# Reshaping a minibinder against a DUF2199 protein

The surface our binder covers includes a helical patch with exposed aromatic side chains, several strands rich in charged residues, and the loops beside them. It belongs to a DUF2199 domain-containing protein from Bacteroidota. Every structure and binding effect we will discuss is computed, not measured.

Here is the target: MAIFDFFRNRRKGAPSKCAKCGEFHDKLPAIGFTTPFYYEVLNETDKARMATLSEDFCVIEHEEQTDRFIRATLTLQVNDACEDLDYGIWVSLSEKSYDEYAAEFKNNTAGKTYFGRISNDIPEYATSTLELHVQVITKSGGLRPELVPYESDHPFILDWQNGITIAEAEKRINRCKDQSG

And here is the starting binder, 73 residues long: MSKEEKKLKRILRRLLAGMEYAMRQGKTSGVVAVSVWDEDDEDDPPDSPSDTVTVDWDTEVYALALELLRRLR

Co-folded model of the target and the binder:
Amino acid sequence: MAIFDFFRNRRKGAPSKCAKCGEFHDKLPAIGFTTPFYYEVLNETDKARMATLSEDFCVIEHEEQTDRFIRATLTLQVNDACEDLDYGIWVSLSEKSYDEYAAEFKNNTAGKTYFGRISNDIPEYATSTLELHVQVITKSGGLRPELVPYESDHPFILDWQNGITIAEAEKRINRCKDQSG
Amino acid sequence: MSKEEKKLKRILRRLLAGMEYAMRQGKTSGVVAVSVWDEDDEDDPPDSPSDTVTVDWDTEVYALALELLRRLR
Repeated sequence: MAIFDFFRNRRKGAPSKCAKCGEFHDKLPAIGFTTPFYYEVLNETDKARMATLSEDFCVIEHEEQTDRFIRATLTLQVNDACEDLDYGIWVSLSEKSYDEYAAEFKNNTAGKTYFGRISNDIPEYATSTLELHVQVITKSGGLRPELVPYESDHPFILDWQNGITIAEAEKRINRCKDQSG
Repeated sequence: MSKEEKKLKRILRRLLAGMEYAMRQGKTSGVVAVSVWDEDDEDDPPDSPSDTVTVDWDTEVYALALELLRRLR
């Protein structure tokens, strides 16, 4: 089950002219996962016993290891539209990277880079997106990092490299709206 | 617990999680992806293109994975 929500950077307030075309139009809604996959699959007892979850952080303490996740953004270019499709995606980090990111979250300097692994399964792809390797690039304090995938033949990474159509972007958005009931 | 035993438990736990999630969606077979990386390599990109493998599963594979995890405690 995919759980979708809008990001902080969603359209707000009165419409403004598009910088690309000069016309007024709606922006694309973002597609966001509210939890990492590995949290979502826990039963309620294990969530309460082993995990903590906030808007930007998730920690799962297994007997054998601790999993650490942060929420980030990945942007797909939409080649035939004025705006891109934003994804809100969870990624796993090493203990060292997580601790540094968390300690500096509100004061982060843009451009720091961590290694992460995608921790959500995007349903449009037949091959799972879980564990795809990404660079995690920080933004100014309080803003979520941007994901830059490493090279791969995975269709999601090819879409990131090549962009998608507005028709495909709207199809994915409509699927999310249909599943939210 | 040895380093190898911890890694095996993690792999089995993630396989089971994927299968259980699919079964909640009504599936009795499918494919799950599992990371096989060592914890010590998390800060650097791996030398290979992926440290992930895919596993074809069905209910018999699920039962086997569950039994293997029980034996590891």

At the outset, the binder's first helix lies against target F37, Y38 and V41 and forms salt bridges with target E64, D67 and E131. Its first strand and the following loop reach target F115, R117 and H133. We compare each mutant with the parent sequence, meaning the best design so far. Mutations are always in the binder.

## E39→V and R73→K

After E39→V and R73→K, the predicted affinity for the target is lower. Neither original residue holds a steady contact, and the mutant has no reliable pose, so the contacts leave this unexplained. We keep the parent sequence.

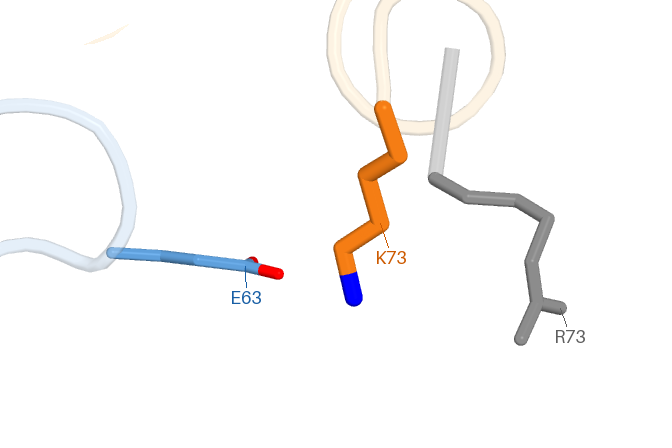
R73→K near target E63, with the old side chain gray, the new one orange and target residues blue. Each close-up shows one of several predicted models, with close polar atoms joined by dashes; the text counts only contacts that most of the models share.

## A33→I, V36→A and P49→N

Introducing A33→I, V36→A and P49→N is predicted to raise binding. In the first strand, the larger I33 grazes target L130 and E131 as well as S128. Position 36 stays out of contact, and loop position 49 still only brushes target H133.

The binder also shifts: its S35 gains a hydrogen bond to target R117, while its Y21 loses one to target E40. The benefit may lie in this reseating. All three mutations carry forward.

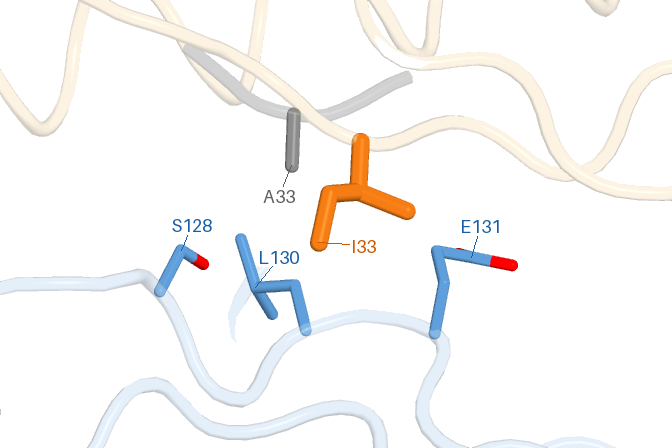
A33→I with target S128, L130 and E131.

## K9→H and S35→K

For K9→H with S35→K, the prediction is strongly unfavorable. No dependable pose remains. Helix residue K9 had rested against target E64, and S35 had bonded to target R117. A lysine beside that arginine could be repelled, though either mutation may be responsible. We discard both.

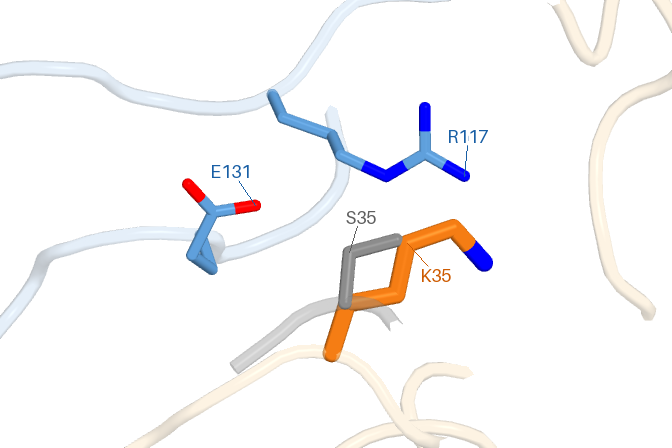
S35→K with target R117 and E131.

## R14→K and E39→Y

After R14→K and E39→Y, the modelled affinity is higher. In the loop, E39 had hardly reached target E95. Tyrosine now packs against target S92, L93, S94, F115 and R117 and hydrogen-bonds to S92, a plausible fit for a ring with a polar tip.

In the helix, K14 keeps the salt bridge to target E131, loses the one to D67, and sits near the like charge of R117. Binder V31 also gains a backbone hydrogen bond with target S128. This becomes the parent sequence.

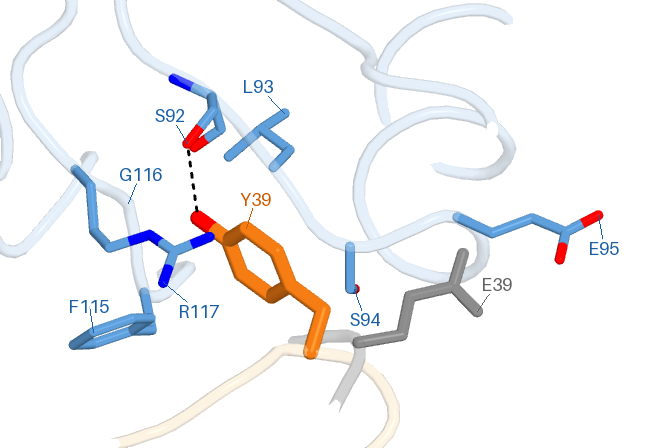
E39→Y with target S92, L93, S94, F115 and R117.

## Y39→L and D47→Y

Introducing Y39→L and D47→Y is expected to lower binding. Leucine touches the same residues as tyrosine but lacks its hydrogen bonds to target S92, suggesting that packing alone falls short here. Loop position 47 contacts target Y150 either way. The backbone bond to target S128 also disappears. Neither mutation stays.

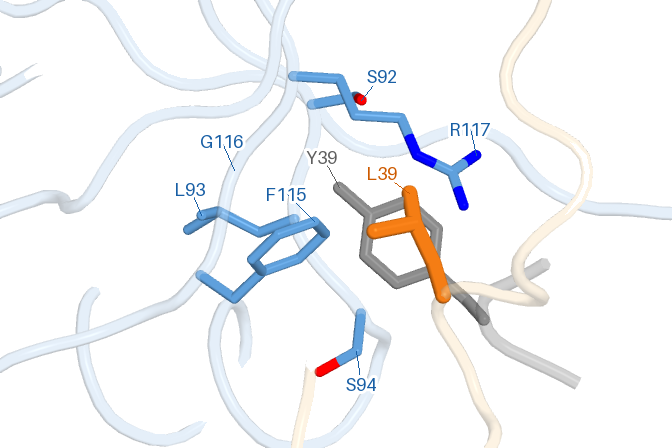
Y39→L with target S92, F115 and R117.

## K9→N and R10→S

The pair K9→N and R10→S comes out favorable in the prediction. Notice that the helix gives up a salt bridge, from K9 to target E64, and N9 merely grazes target Q65. But S10 hydrogen-bonds to Q65, and R10's positive charge no longer sits near target R117. That relief may outweigh the loss. We adopt both.

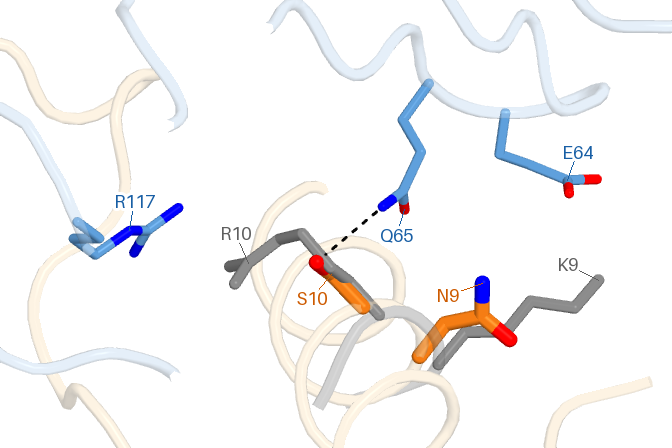
R10→S and K9→N with target E64, Q65 and R117.

## G18→Q, R24→I and D47→E

After G18→Q, R24→I and D47→E, the computed affinity is lower. In the helix, Q18 adds packing against target F37 and L130 and a hydrogen bond to Y38, while position 24 loses its faint touch on target V41. E47 still meets target Y150. However, binder V31 loses its hold on target T127 and S128, perhaps the greater cost. The parent sequence stands.

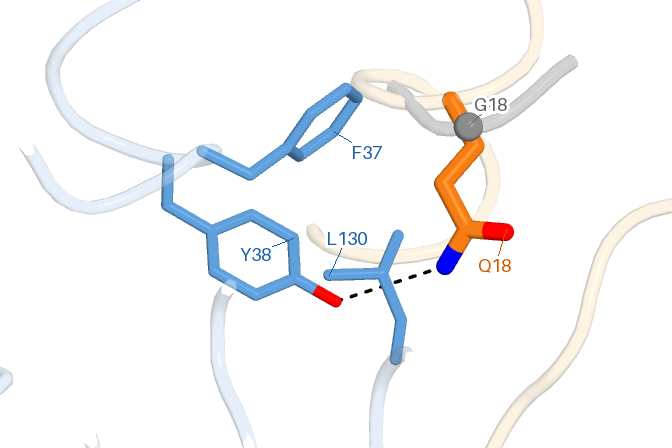
G18→Q with target F37, Y38 and L130.

## S35→D and N49→E

Introducing S35→D and N49→E is predicted to lower binding sharply. No convincing pose emerges. In the parent sequence, S35 hydrogen-bonds to target H133, and N49 now bonds to the backbone of target H133, Y150 and E151. Carboxylates cannot ordinarily donate hydrogen bonds, and these would lie near target E131 and E151. We drop both.

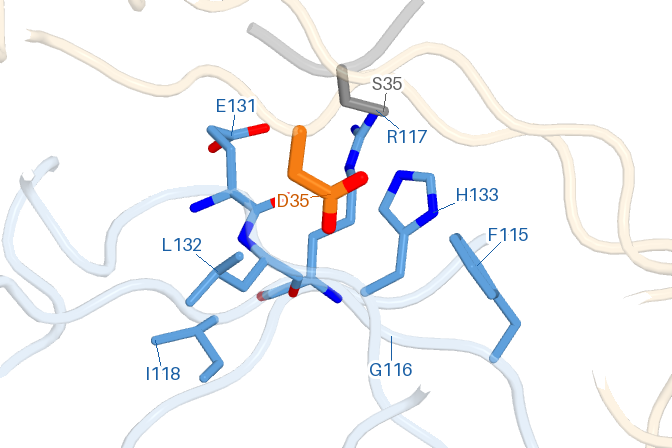
S35→D, overlaid on the parent's pose, with target R117, E131 and H133.

## A17→V, V31→T and N49→F

Together, A17→V, V31→T and N49→F are predicted to be highly unfavorable. The pose becomes uncertain. Phenylalanine cannot reproduce N49's side-chain hydrogen bonding, and valine may crowd the helix where A17 skims target F37, Y38 and V41. Threonine is close in shape to V31, which packs against target T127. None carries forward.

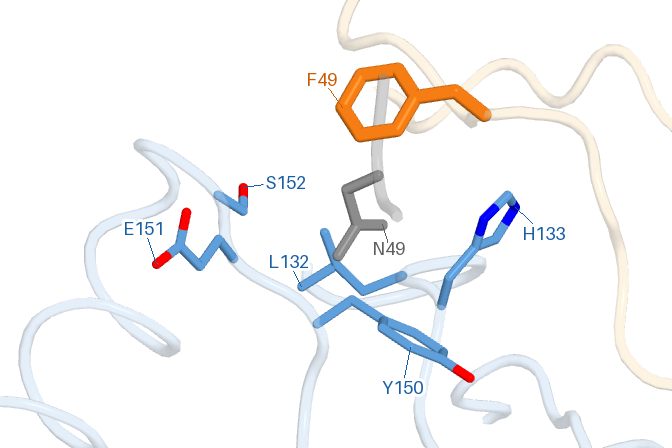
N49→F, overlaid on the parent's pose, with target H133, Y150 and E151.

## S10→Q, S35→Q and T52→Y

After S10→Q, S35→Q and T52→Y, the predicted affinity is much lower. The binder sits differently. Q35 meets target F33, F37, N120 and D121, while Y52, in the second strand, meets target P123 and Q179. The original contacts, S10 with target Q65 and both S35 and T52 with target H133, are gone. Perhaps the larger side chains do not fit the old arrangement. We keep the parent sequence.

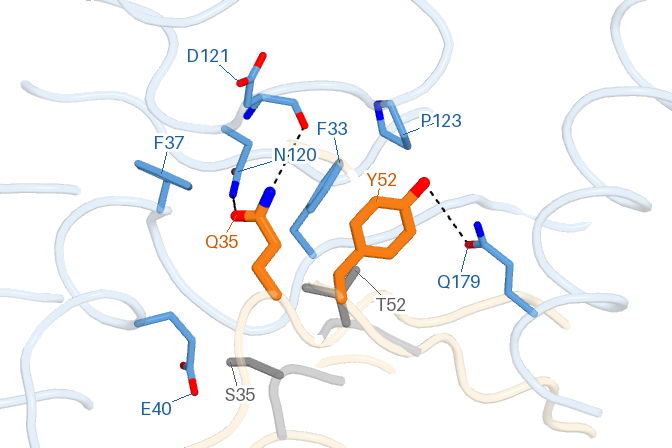
S35→Q and T52→Y with target F37, N120, D121, P123 and Q179, the old binder overlaid on the new pose.

## K6→E, S35→D and R73→E

Introducing K6→E, S35→D and R73→E is expected to weaken binding greatly. The model cannot settle on a pose. Helix residue K6 had grazed target E64, which could repel a glutamate, while R73 had no lasting contact. Aspartate again replaces the serine bonded to target H133, which is suggestive but does not isolate it. All three are set aside.

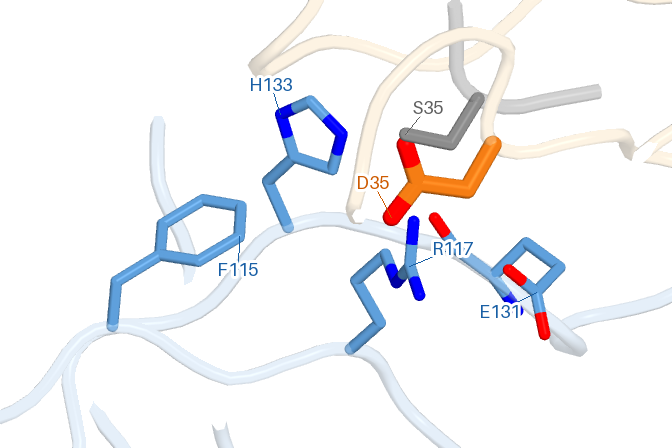
S35→D, overlaid on the parent's pose, with target R117, E131 and H133.

## M1→R, A17→K and P46→V

For M1→R, A17→K and P46→V, the computed effect is very unfavorable. There is no trustworthy pose. Binder M1 had touched target E64, and loop residue P46 had packed against target F115 and H133. Valine may loosen that loop, and K17 would bring a long, charged side chain to a largely hydrophobic patch. The parent sequence remains.

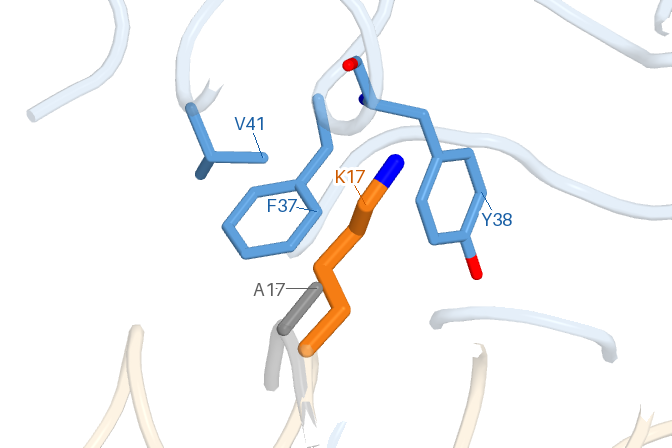
A17→K, overlaid on the parent's pose, with target F37, Y38 and V41.

## R24→Q, V31→I and I33→E

After R24→Q, V31→I and I33→E, the modelled affinity is far lower. The binder's placement is unresolved. R24 had only brushed target V41, but V31 and I33 both packed against target T127. Extra bulk at 31, or a negative charge near target E131, could unseat this strand. We retain none of them.

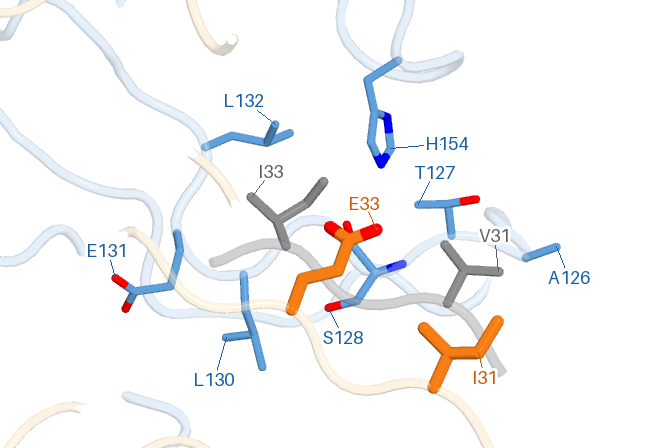
I33→E and V31→I with target T127, S128 and E131.

## K14→H, Y21→H and P45→G

Introducing K14→H, Y21→H and P45→G is predicted to cut binding substantially. No clear pose is found. Each original residue packed against a target ring: K14 against Y38, Y21 against F37, and P45 against F115. The replacements probably cover those rings less well, and glycine adds flexibility. We leave them behind.

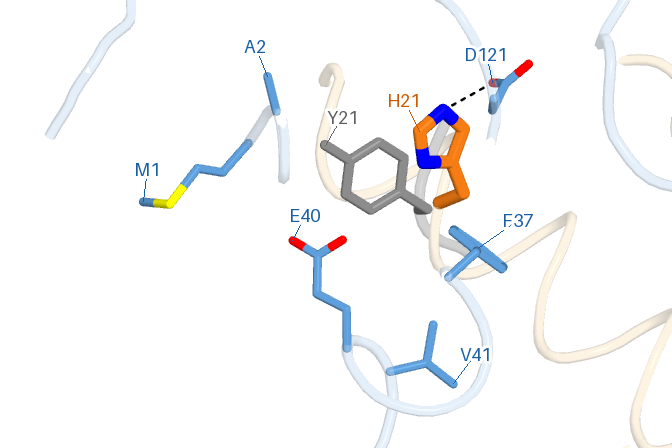
Y21→H with target F37, E40 and V41.

## G18→V, G30→R and V31→T

The combination of G18→V, G30→R and V31→T is favorable in the model. V18 turns a faint touch on target F37 into hydrophobic packing. In the strand, G30 had no steady contact, whereas R30 forms a salt bridge with target D121, bonds to the backbone of Y125 and A126, and packs against S128.

T31 preserves valine's contacts with target T127 and S128, so its earlier appearance in a losing mutant did not rule it out. All three join the parent sequence.

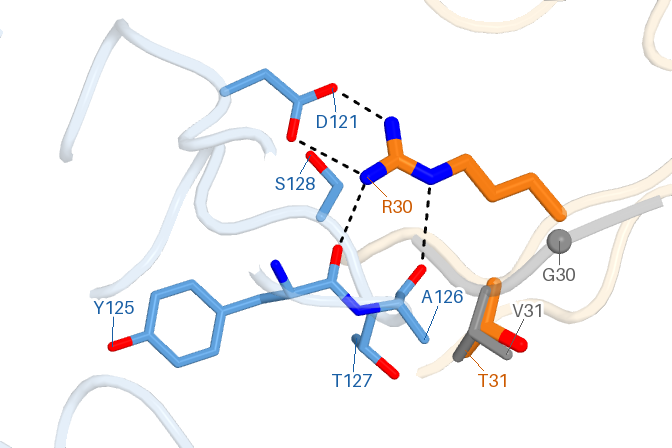
V31→T and G30→R with target D121, Y125, A126, T127 and S128.

## N9→R, S35→A and P45→G

After N9→R, S35→A and P45→G, the expected affinity is lower. R9 gains contact with target E64. A35 packs against target R117 and E131 but loses serine's hydrogen bonds to R117 and H133. G45 no longer holds target F115, and binder N49 loses its bond to the H133 backbone. These losses likely dominate, and we keep the parent sequence.

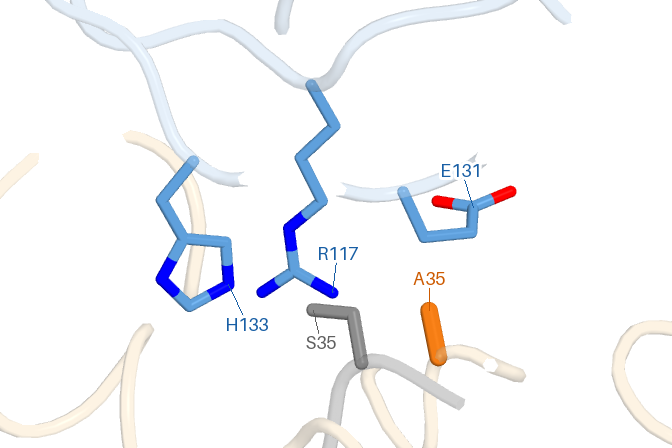
S35→A with target R117, E131 and H133.

## What this target wants

The best design is the mutant that adds G18→V, G30→R and V31→T. It is predicted to bind far better than the start, with a confidently modelled interface.

Here is its sequence: MSKEEKKLNSILRKLLAVMEYAMRQGKTSRTVIVSAWDYDDEDDPPDSNSDTVTVDWDTEVYALALELLRRLR

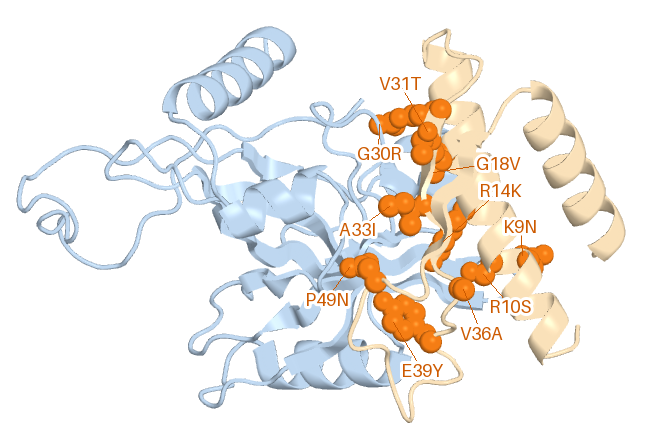
The final complex, with the target pale blue, the binder pale orange and side chains that differ from the start as orange spheres.

Because the mutations come in groups, each preference is an inference. Along the binder's helix, the predictions favor serine at 10 for target Q65, R13 bridging to target D67, a small residue at 17, and V18 and Y21 against target F37.

In the strand, they favor arginine at 30 for target D121, threonine or valine at 31 with its backbone bonded to target S128, isoleucine at 33, and a small hydroxyl side chain at 35 between target R117 and H133. In the loop, they favor tyrosine at 39 for target S92, prolines at 45 and 46 against target F115, and asparagine at 49 for the target backbone at H133 and Y150.

They argue against charge or bulk at 35, acids at 33 or 49, glycine at 45, and new contacts gained at the expense of the strand's hold on target T127 and S128.